A nanobody against DndE

The target is DndE, a DNA sulfur modification protein from Bacillota, possibly represented here by a single domain.

Target sequence: MQFRLRTSGKAQELLLELKNATKITPNILSRYAIALSVKQQKPLEELEYDVSGLEFNRHVLTGNFDATFKSLISQREERELTDEEYFPHYIKLHLERGIRMLKAEYDYAGNTEKFLINLMNYAEGGTL

Starting nanobody: QVQLQESGGGLVQAGGSLRLSCAASAALSSFLFVGWYRQAPGKERAAAAAAYSGGGAFAADSVKGRFTISRDNAKNTVYLQMNSLKPEDTAVYYCAASRTEDFLPLYWGQGTQVTVSS

Predicted starting complex, target first:
Amino acid sequence: MQFRLRTSGKAQELLLELKNATKITPNILSRYAIALSVKQQKPLEELEYDVSGLEFNRHVLTGNFDATFKSLISQREERELTDEEYFPHYIKLHLERGIRMLKAEYDYAGNTEKFLINLMNYAEGGTL
Amino acid sequence: QVQLQESGGGLVQAGGSLRLSCAASAALSSFLFVGWYRQAPGKERAAAAAAYSGGGAFAADSVKGRFTISRDNAKNTVYLQMNSLKPEDTAVYYCAASRTEDFLPLYWGQGTQVTVSS
Repeated sequence: MQFRLRTSGKAQELLLELKNATKITPNILSRYAIALSVKQQKPLEELEYDVSGLEFNRHVLTGNFDATFKSLISQREERELTDEEYFPHYIKLHLERGIRMLKAEYDYAGNTEKFLINLMNYAEGGTL
Repeated sequence: QVQLQESGGGLVQAGGSLRLSCAASAALSSFLFVGWYRQAPGKERAAAAAAYSGGGAFAADSVKGRFTISRDNAKNTVYLQMNSLKPEDTAVYYCAASRTEDFLPLYWGQGTQVTVSS
């Protein structure tokens, strides 16, 4: 069913660590993670990840940003992605990279308070 | 749609205190965070302090220990208590909120001017 996505086991571990530290639910953390990866200039790698992690329904994962994410990812790939290419394939690649980037941001911040301020400033920036 | 209405800004002497209010048109429990941004003259707008729905709160290093967030859930209102004010705290202060289901955009108030004289 193309409306569901499972993360890797590692991604689940990182999301649960971040949830415990911040009190932000994994689906919201995942939206921040996807946005971080979409903004990253480094080319997206076609890595293979396991599927032993958290399961998300598409609308729970992307919320009101589903069309926005599809458009931005298509723009990065310089072509119109089919819905099947976008979800789950490309969104999962961005999610997996983005979760690792988000965890690195947490580690760089050095404490939960600084990390939350960085997220708040990122959200104010507004542009995906 | 969410509307946010700030009040409580004004002119105050250095070392003084002000309390800003932000009245929301929705229950505070519906937000991932509610907080305050500020924009000083010639500067970019930046987060000053916020409260998360899980009970956590934070403040930027420049205001830590001096600014405190509190809530009145019955009035759907968030307060920013600003103590030991300094001239560098002079800015337009914006209430901002994000719902738990939305990544963007933040909902914004109109802004209230705070001016701290030396």

The site is largely helical. Target Ile24, Tyr32, Phe65, Leu116, Ile117 and Met120 offer greasy surface, while Arg31, Glu113 and Glu124 supply charge. The nanobody, which carries all the mutations, meets it with its framework and three binding loops, CDR1 to CDR3. Numbering is sequential along each chain and follows no antibody scheme. Every structure and outcome here is a computer prediction, and none is a laboratory measurement.

The first mutant combines Phe33Gly in CDR1, Gly54Leu in CDR2 and Pro105Leu in CDR3, and its predicted effect is to reduce binding relative to the starting design. Phe33 originally rests on target Met120, while Gly54 and Pro105 only graze target Lys23 and Phe65. The mutant cannot be placed reliably. Losing the ring may matter, but the three changes cannot be separated.

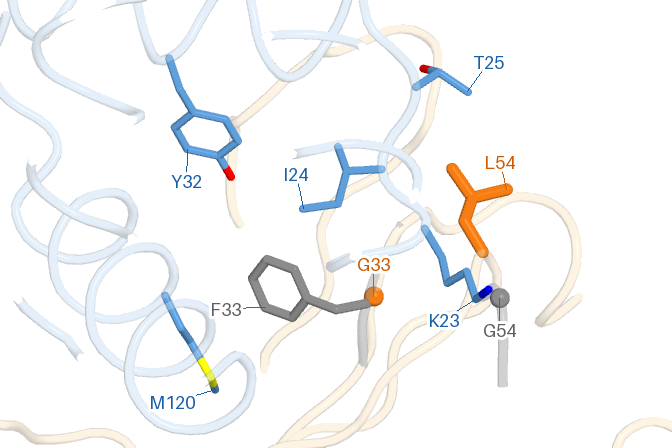
Gly54Leu and Phe33Gly, overlaid on the earlier pose near target Lys23 and Met120, with old side chains gray, new ones orange and target residues blue. Only one of the repeated predictions is pictured each time, with dashes for its possible hydrogen bonds; some don't hold up in repeat predictions, and the text doesn't count them.

What Tyr52Phe and Ala59Leu, both in CDR2, do to predicted binding is weaken it. Tyr52 lies against target Leu116, and Ala59 brushes target Ile117. Both mutations add hydrophobic character, but no dependable pose emerges to show their contacts.

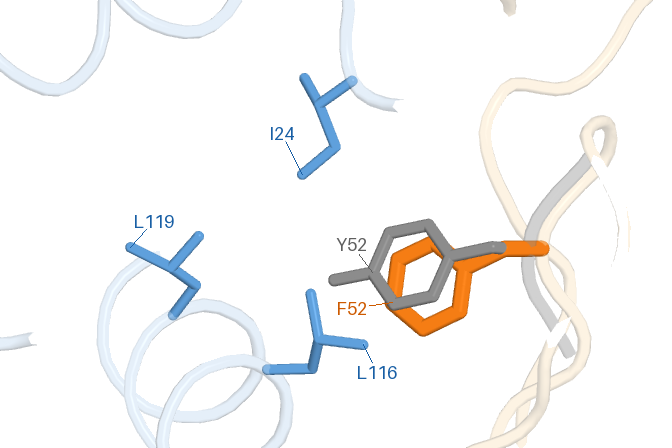
Tyr52Phe, overlaid on the earlier pose near target Ile24, Leu116 and Leu119.

With Leu32Ser in CDR1, predicted binding moves downward. Leucine sits against target Ile24, and the serine mutant has no trustworthy pose. A small polar side chain probably cannot replace that hydrophobic contact.

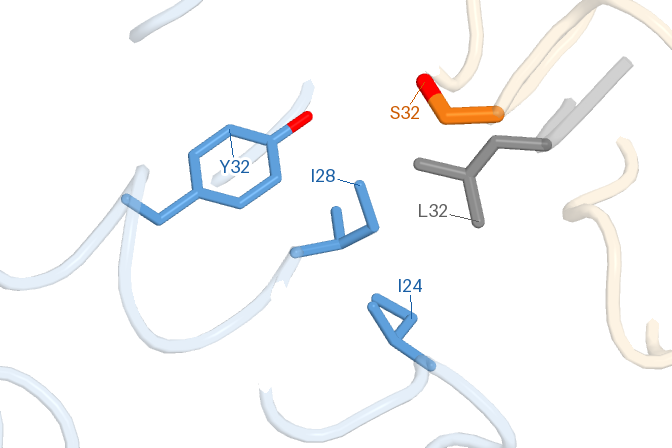
Leu32Ser, with target Ile24, Ile28 and Tyr32.

With Ala59Asp in CDR2 and Asp102Asn in CDR3, modelled engagement of the target wanes. One puts a charge where alanine skims target Ile117, and the other neutralizes a hydrogen-bond partner of target Asn64. The pose is uncertain and the cause unresolved, so the starting sequence remains the working design.

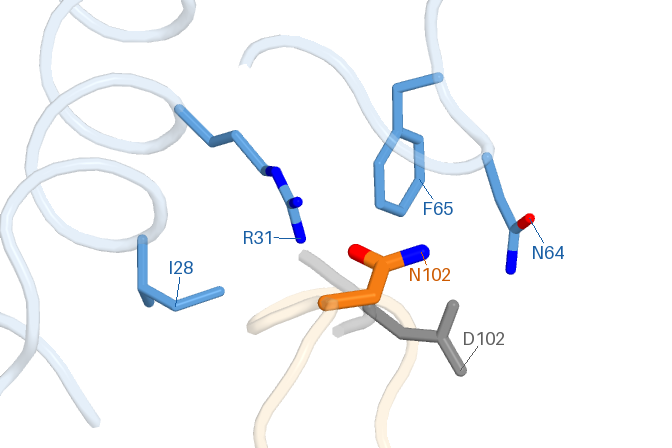
Asp102Asn, overlaid on the earlier pose near target Arg31, Asn64 and Phe65.

The next mutant joins Tyr52Phe and Gly55Val in CDR2 with Phe103Val in CDR3, and is predicted to improve binding greatly. Phe52 keeps target Leu116 and adds Met120, while Val55 lightly reaches target residues 22 to 24 and Leu116, where glycine had no stable contact. Val103 retains target Arg31 and Tyr32 but gives up Ala35, Phe65 and Leu128. Nearby, the nanobody's Ser98 hydrogen-bonds to target Tyr32, and Thr100 meets target Ile28 and takes over from Glu101 a backbone hydrogen bond to target Arg31. A smaller residue may let CDR3 settle differently, though no single mutation can be credited. All three enter the working design.

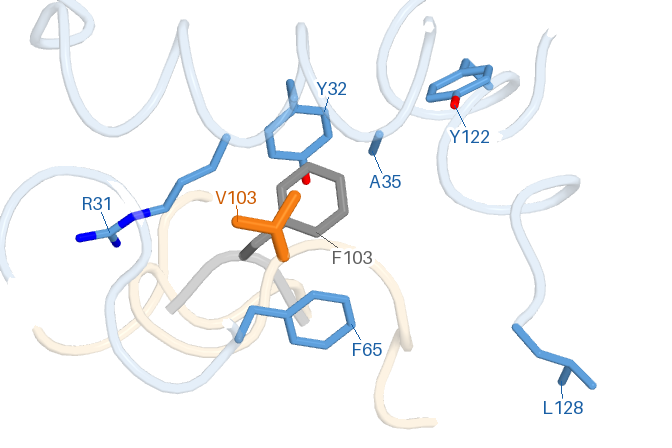
Phe103Val, with target Arg31, Tyr32, Ala35 and Phe65.

Leu32Phe in CDR1, together with Leu104Arg and Pro105Leu in CDR3, weakens predicted binding severely. In the working design, Leu32 contacts target Ile24, Ile28 and Tyr32, Leu104 contacts target Ala35 and Phe65, and Pro105 also leans on Phe65. Added bulk and charge could disturb these nonpolar contacts, but the mutant gives no reliable structure to confirm it.

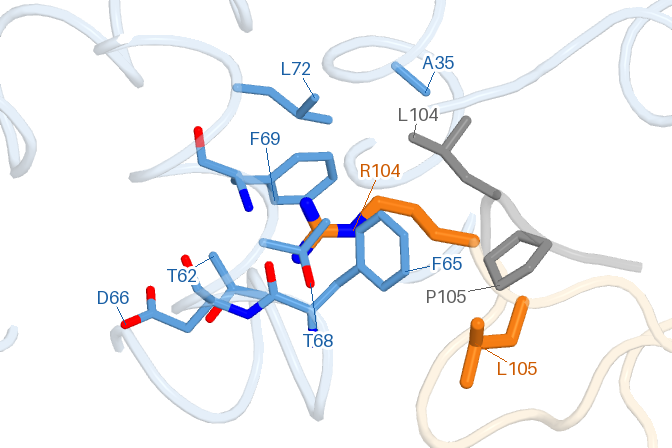
Leu104Arg and Pro105Leu, overlaid on the earlier pose near target Ala35, Phe65 and Phe69.

For Phe58Ala in CDR2, the direction of predicted binding is upward. Alanine touches the same target residues as the ring did: Glu113, Leu116 and Ile117. Val55 now sits firmly against target Thr22, Lys23 and Leu116, although Ser98 loses its hydrogen bond. The ring seems to be surplus bulk whose removal lets CDR2 seat better. The mutation is kept.

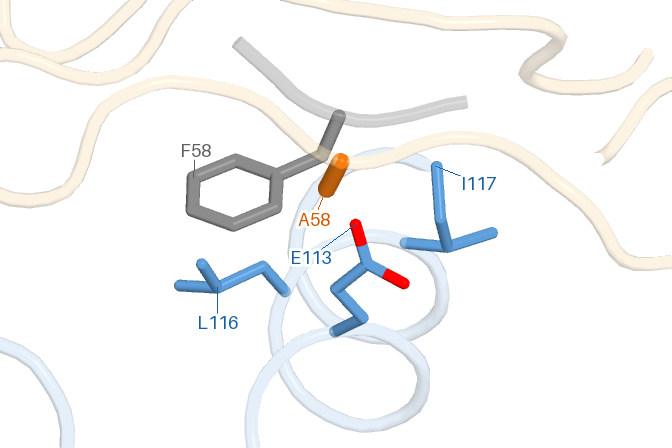
Phe58Ala, with target Glu113, Leu116 and Ile117.

Modelled engagement intensifies with Pro105Gly in CDR3. Proline presses on target Phe65, whereas glycine hardly reaches it, and Ala58 also loses contact with target Glu113. These losses do not explain the gain, which may come from a freer backbone. Gly105 joins the working design.

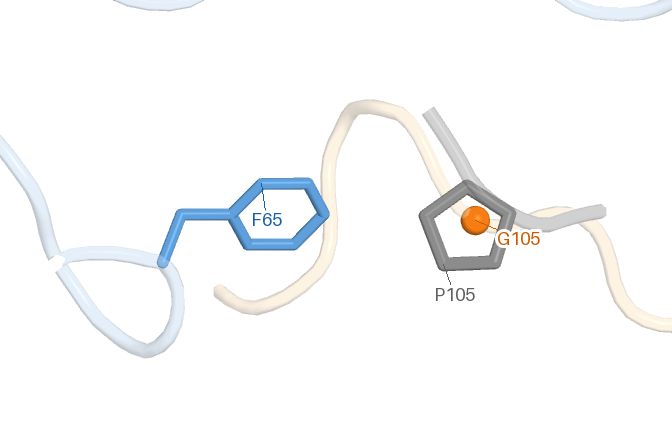
Pro105Gly, with target Phe65.

The Phe33Thr mutant, in CDR1, is expected to reduce binding sharply. Threonine gives up the ring's contact with target Met120 and only grazes target Tyr32. Leu32 also leaves target Ile24, and Thr100 loses target Ile28 and Arg31. Aromatic rings pair well with methionine, and this one appears to support contacts beyond its own.

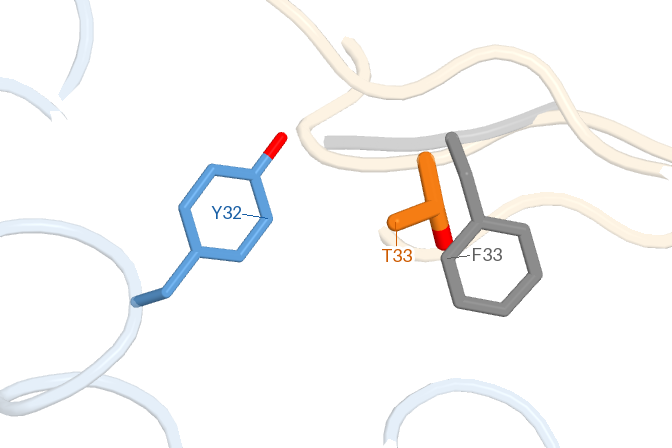
Phe33Thr beside target Tyr32, with the old binder overlaid on the new pose.

What Val55Ala in CDR2 and Thr100Trp and Gly105Tyr in CDR3 do to computed binding is weaken it. The nanobody shifts, and position 55 trades target Thr22 and Lys23 for Ile24 and Leu116. Trp100 spreads across target Arg31, Tyr32, Phe65 and Phe69 but loses threonine's backbone hydrogen bond, while Tyr105 finds no steady partner. Asp102 also loses its bond to target Asn64. The broad aromatic contact apparently fails to offset these losses.

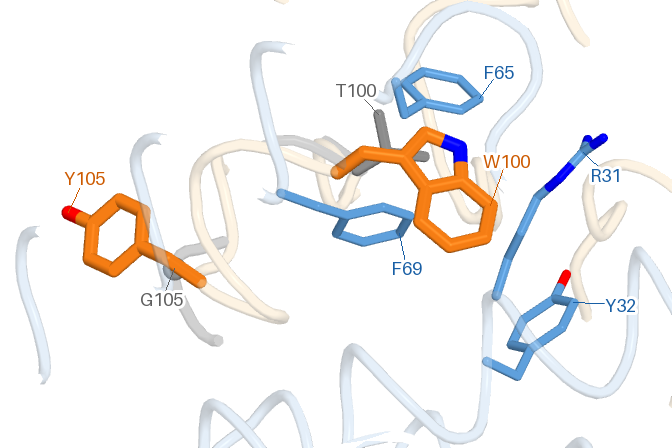
Thr100Trp and Gly105Tyr with target Arg31, Tyr32, Phe65 and Phe69, the old binder overlaid on the new pose.

With Phe33Trp, Gly54Tyr and Glu101Thr, one in each loop, predicted binding goes down. Trp33 still covers target Met120, and Tyr54, like glycine, scarcely meets target Lys23. The clearest change is that Thr101 lacks the backbone-to-backbone hydrogen bond between Glu101 and target Asn64. Threonine's branched side chain may disfavor that geometry, though the larger rings could also contribute.

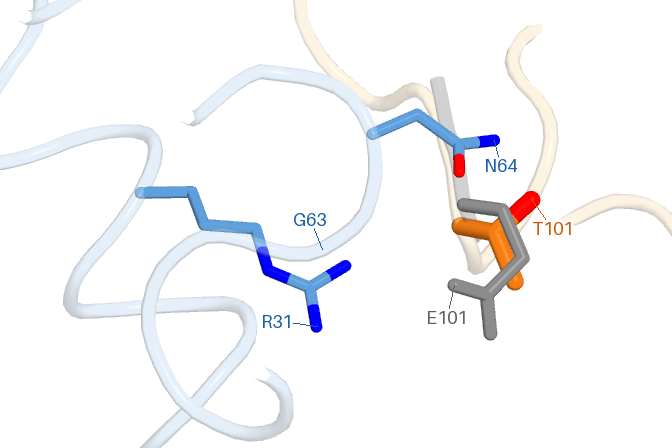
Glu101Thr, with target Arg31, Gly63 and Asn64.

With Glu101Asn in CDR3, modelled engagement persists essentially unchanged. Asparagine preserves the backbone bond to target Asn64, which suggests that glutamate's charge matters little in this pose. The working design keeps Glu101.

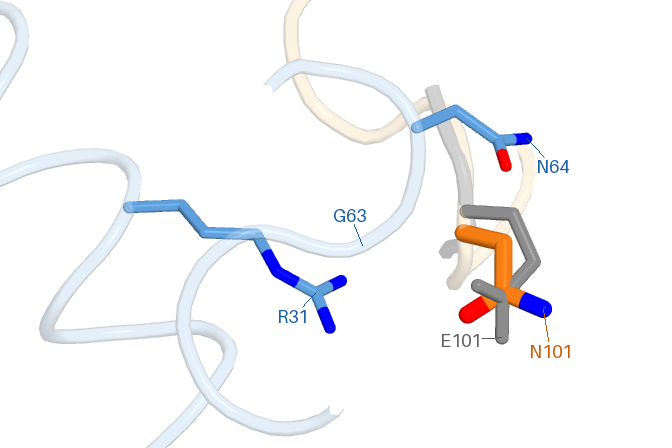
Glu101Asn, with target Arg31, Gly63 and Asn64.

The predicted effect of Phe52Pro in CDR2 is a large reduction in binding. Proline keeps target Leu116 and gains Tyr32, but loses Met120. As the nanobody shifts, Leu32 moves from target Ile24 toward Phe65, and Ala58 leaves target Ile117. Proline probably lacks the reach to cover the methionine, and may also distort the loop.

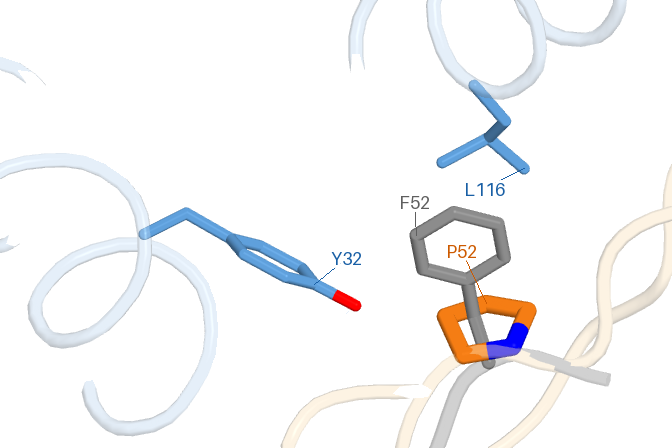
Phe52Pro with target Tyr32 and Leu116, the old binder overlaid on the new pose.

Asp102Asn and Leu104Thr, both in CDR3, strengthen predicted binding. Position 102 gives up its hydrogen bond to target Asn64 and lies loosely by Leu72 and Gln75. Position 104 leaves target Tyr32, Ala35, Phe65 and Phe69 for a faint contact with Lys39. In the shifted pose, Leu32 leaves target Ile24, lies on Phe65 and hydrogen-bonds through its backbone to Tyr32. Phe33 gains target Ala123, while Val55 loses target Thr22 and Lys23.

The benefit seems to lie in the overall rearrangement, since the new side chains touch little. It cannot be assigned to either mutation, and Asp102Asn fared poorly beside Ala59Asp earlier. Both pass into the working design.

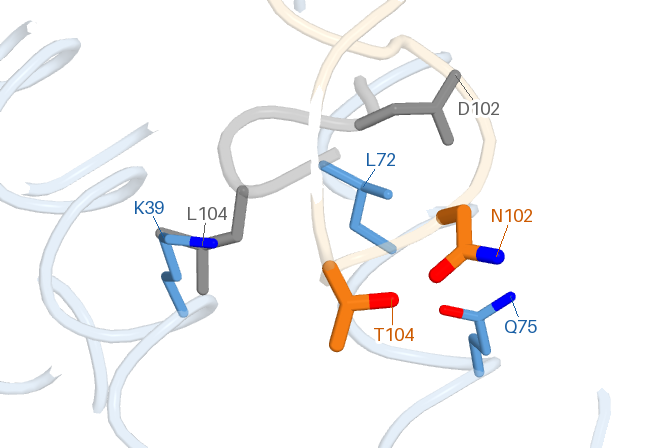
Leu104Thr and Asp102Asn with target Lys39, Leu72 and Gln75, the old binder overlaid on the new pose.

For Ser29His in CDR1 with Ser53Arg in CDR2, the predicted direction is steeply downward. Ser29 skims target Asn64 and Phe65, while Ser53 lies on Phe65 and makes a backbone hydrogen bond to target Tyr32. Neither replacement holds a contact, and the pose shifts, stripping Leu32 of its Tyr32 bond and Phe65 contact. The larger side chains may not fit the close approach that serine allows.

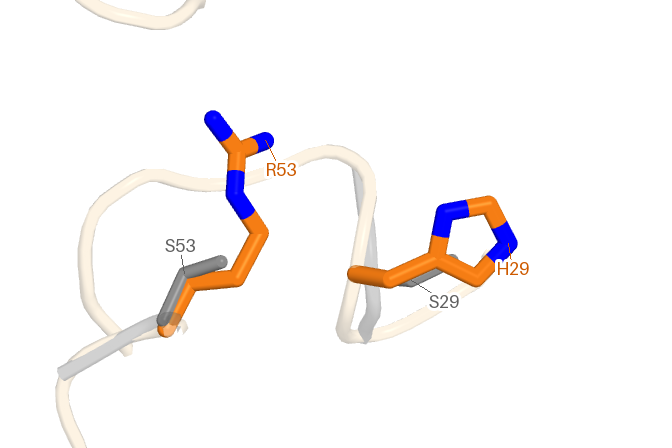
Ser53Arg and Ser29His, with the old binder overlaid on the new pose and no target residue near enough to draw.

Modelled engagement wanes markedly with Phe52Tyr and Ala58Tyr in CDR2. Phe52 sits among target Tyr32, Leu116 and Met120, and Ala58 against target Leu116 and Ile117. The mutant has no credible pose. A hydroxyl in the first cluster could be costly, and a ring at 58 restores bulk whose removal helped earlier.

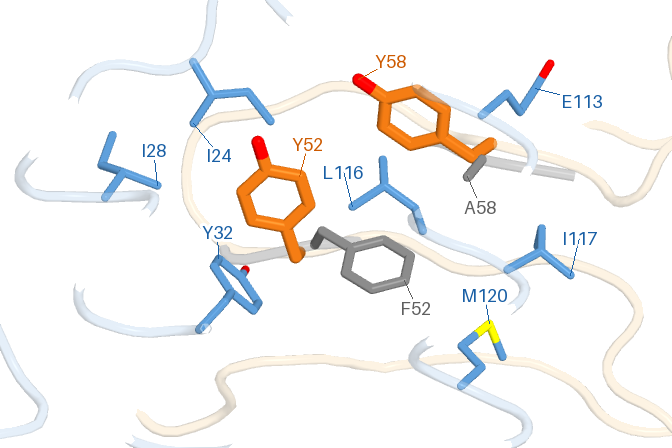
Phe52Tyr and Ala58Tyr, overlaid on the earlier pose near target Tyr32, Leu116, Ile117 and Met120.

The mutant combining Leu32Phe in CDR1 with Thr100Ala and Gly105Phe in CDR3 is predicted to reduce binding. Phe32 contacts target Ile24, Ile28 and Tyr32, giving up leucine's backbone bond and its hold on Phe65. Positions 100 and 105, previously marginal, gain a backbone bond to target Arg31 and contact with Phe65, respectively. Phe52 and Ser53 lose their links to target Tyr32. The nanobody seems to slide back toward its earlier, less favored arrangement.

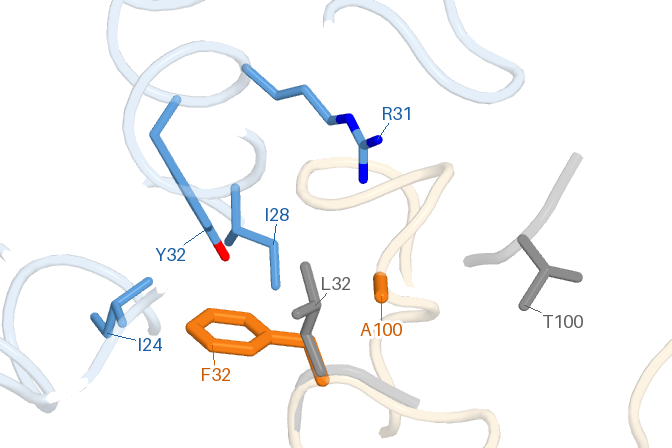
Leu32Phe and Thr100Ala with target Ile24, Ile28, Arg31 and Tyr32, the old binder overlaid on the new pose.

The best design overall carries Tyr52Phe, Gly55Val, Phe58Ala, Asp102Asn, Phe103Val, Leu104Thr and Pro105Gly. It is predicted to bind far better than the starting nanobody, and its interface is modelled with confidence.

Final nanobody: QVQLQESGGGLVQAGGSLRLSCAASAALSSFLFVGWYRQAPGKERAAAAAAFSGVGAAAADSVKGRFTISRDNAKNTVYLQMNSLKPEDTAVYYCAASRTENVTGLYWGQGTQVTVSS

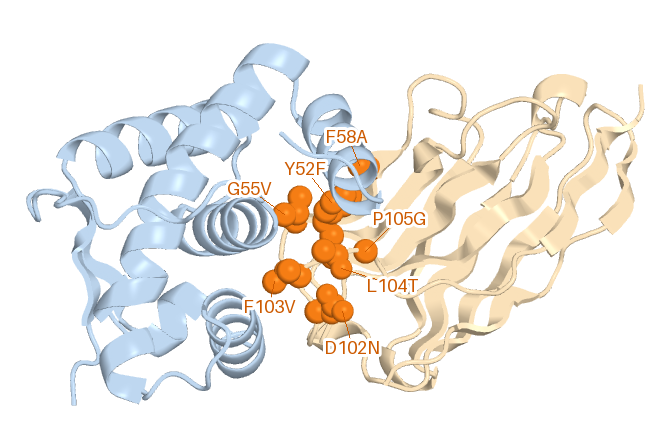
The final complex, with the target pale blue, the nanobody pale orange and the mutated side chains as orange spheres.

The predictions favor a binder that surrounds target Met120 with rings, here Phe33, Phe52 and Tyr37, alongside small Ala47 and Ala50. Compact nonpolar residues, Val55 and Ala58, suit the neighboring target Leu116 and Ile117. Leu32 and Ser53 cover target Phe65 and offer backbone hydrogen bonds to Tyr32. The framework supplies salt bridges from Arg45, Asp61 and Lys64 to target Glu124, Lys114 and Glu113, respectively, although no mutant tests them.

In CDR3 the predictions favor modest side chains, with Val103 against target Val38 and Leu72, backbone bonds from positions 101 and 103 to target Gln75, threonine at 104 and glycine at 105. They argue against replacing the rings at 33 and 52 with small residues, or Leu32 with serine. Less certainly, since the evidence comes mostly from combined mutations, they also disfavor added bulk at 32, 53, 58 and 105.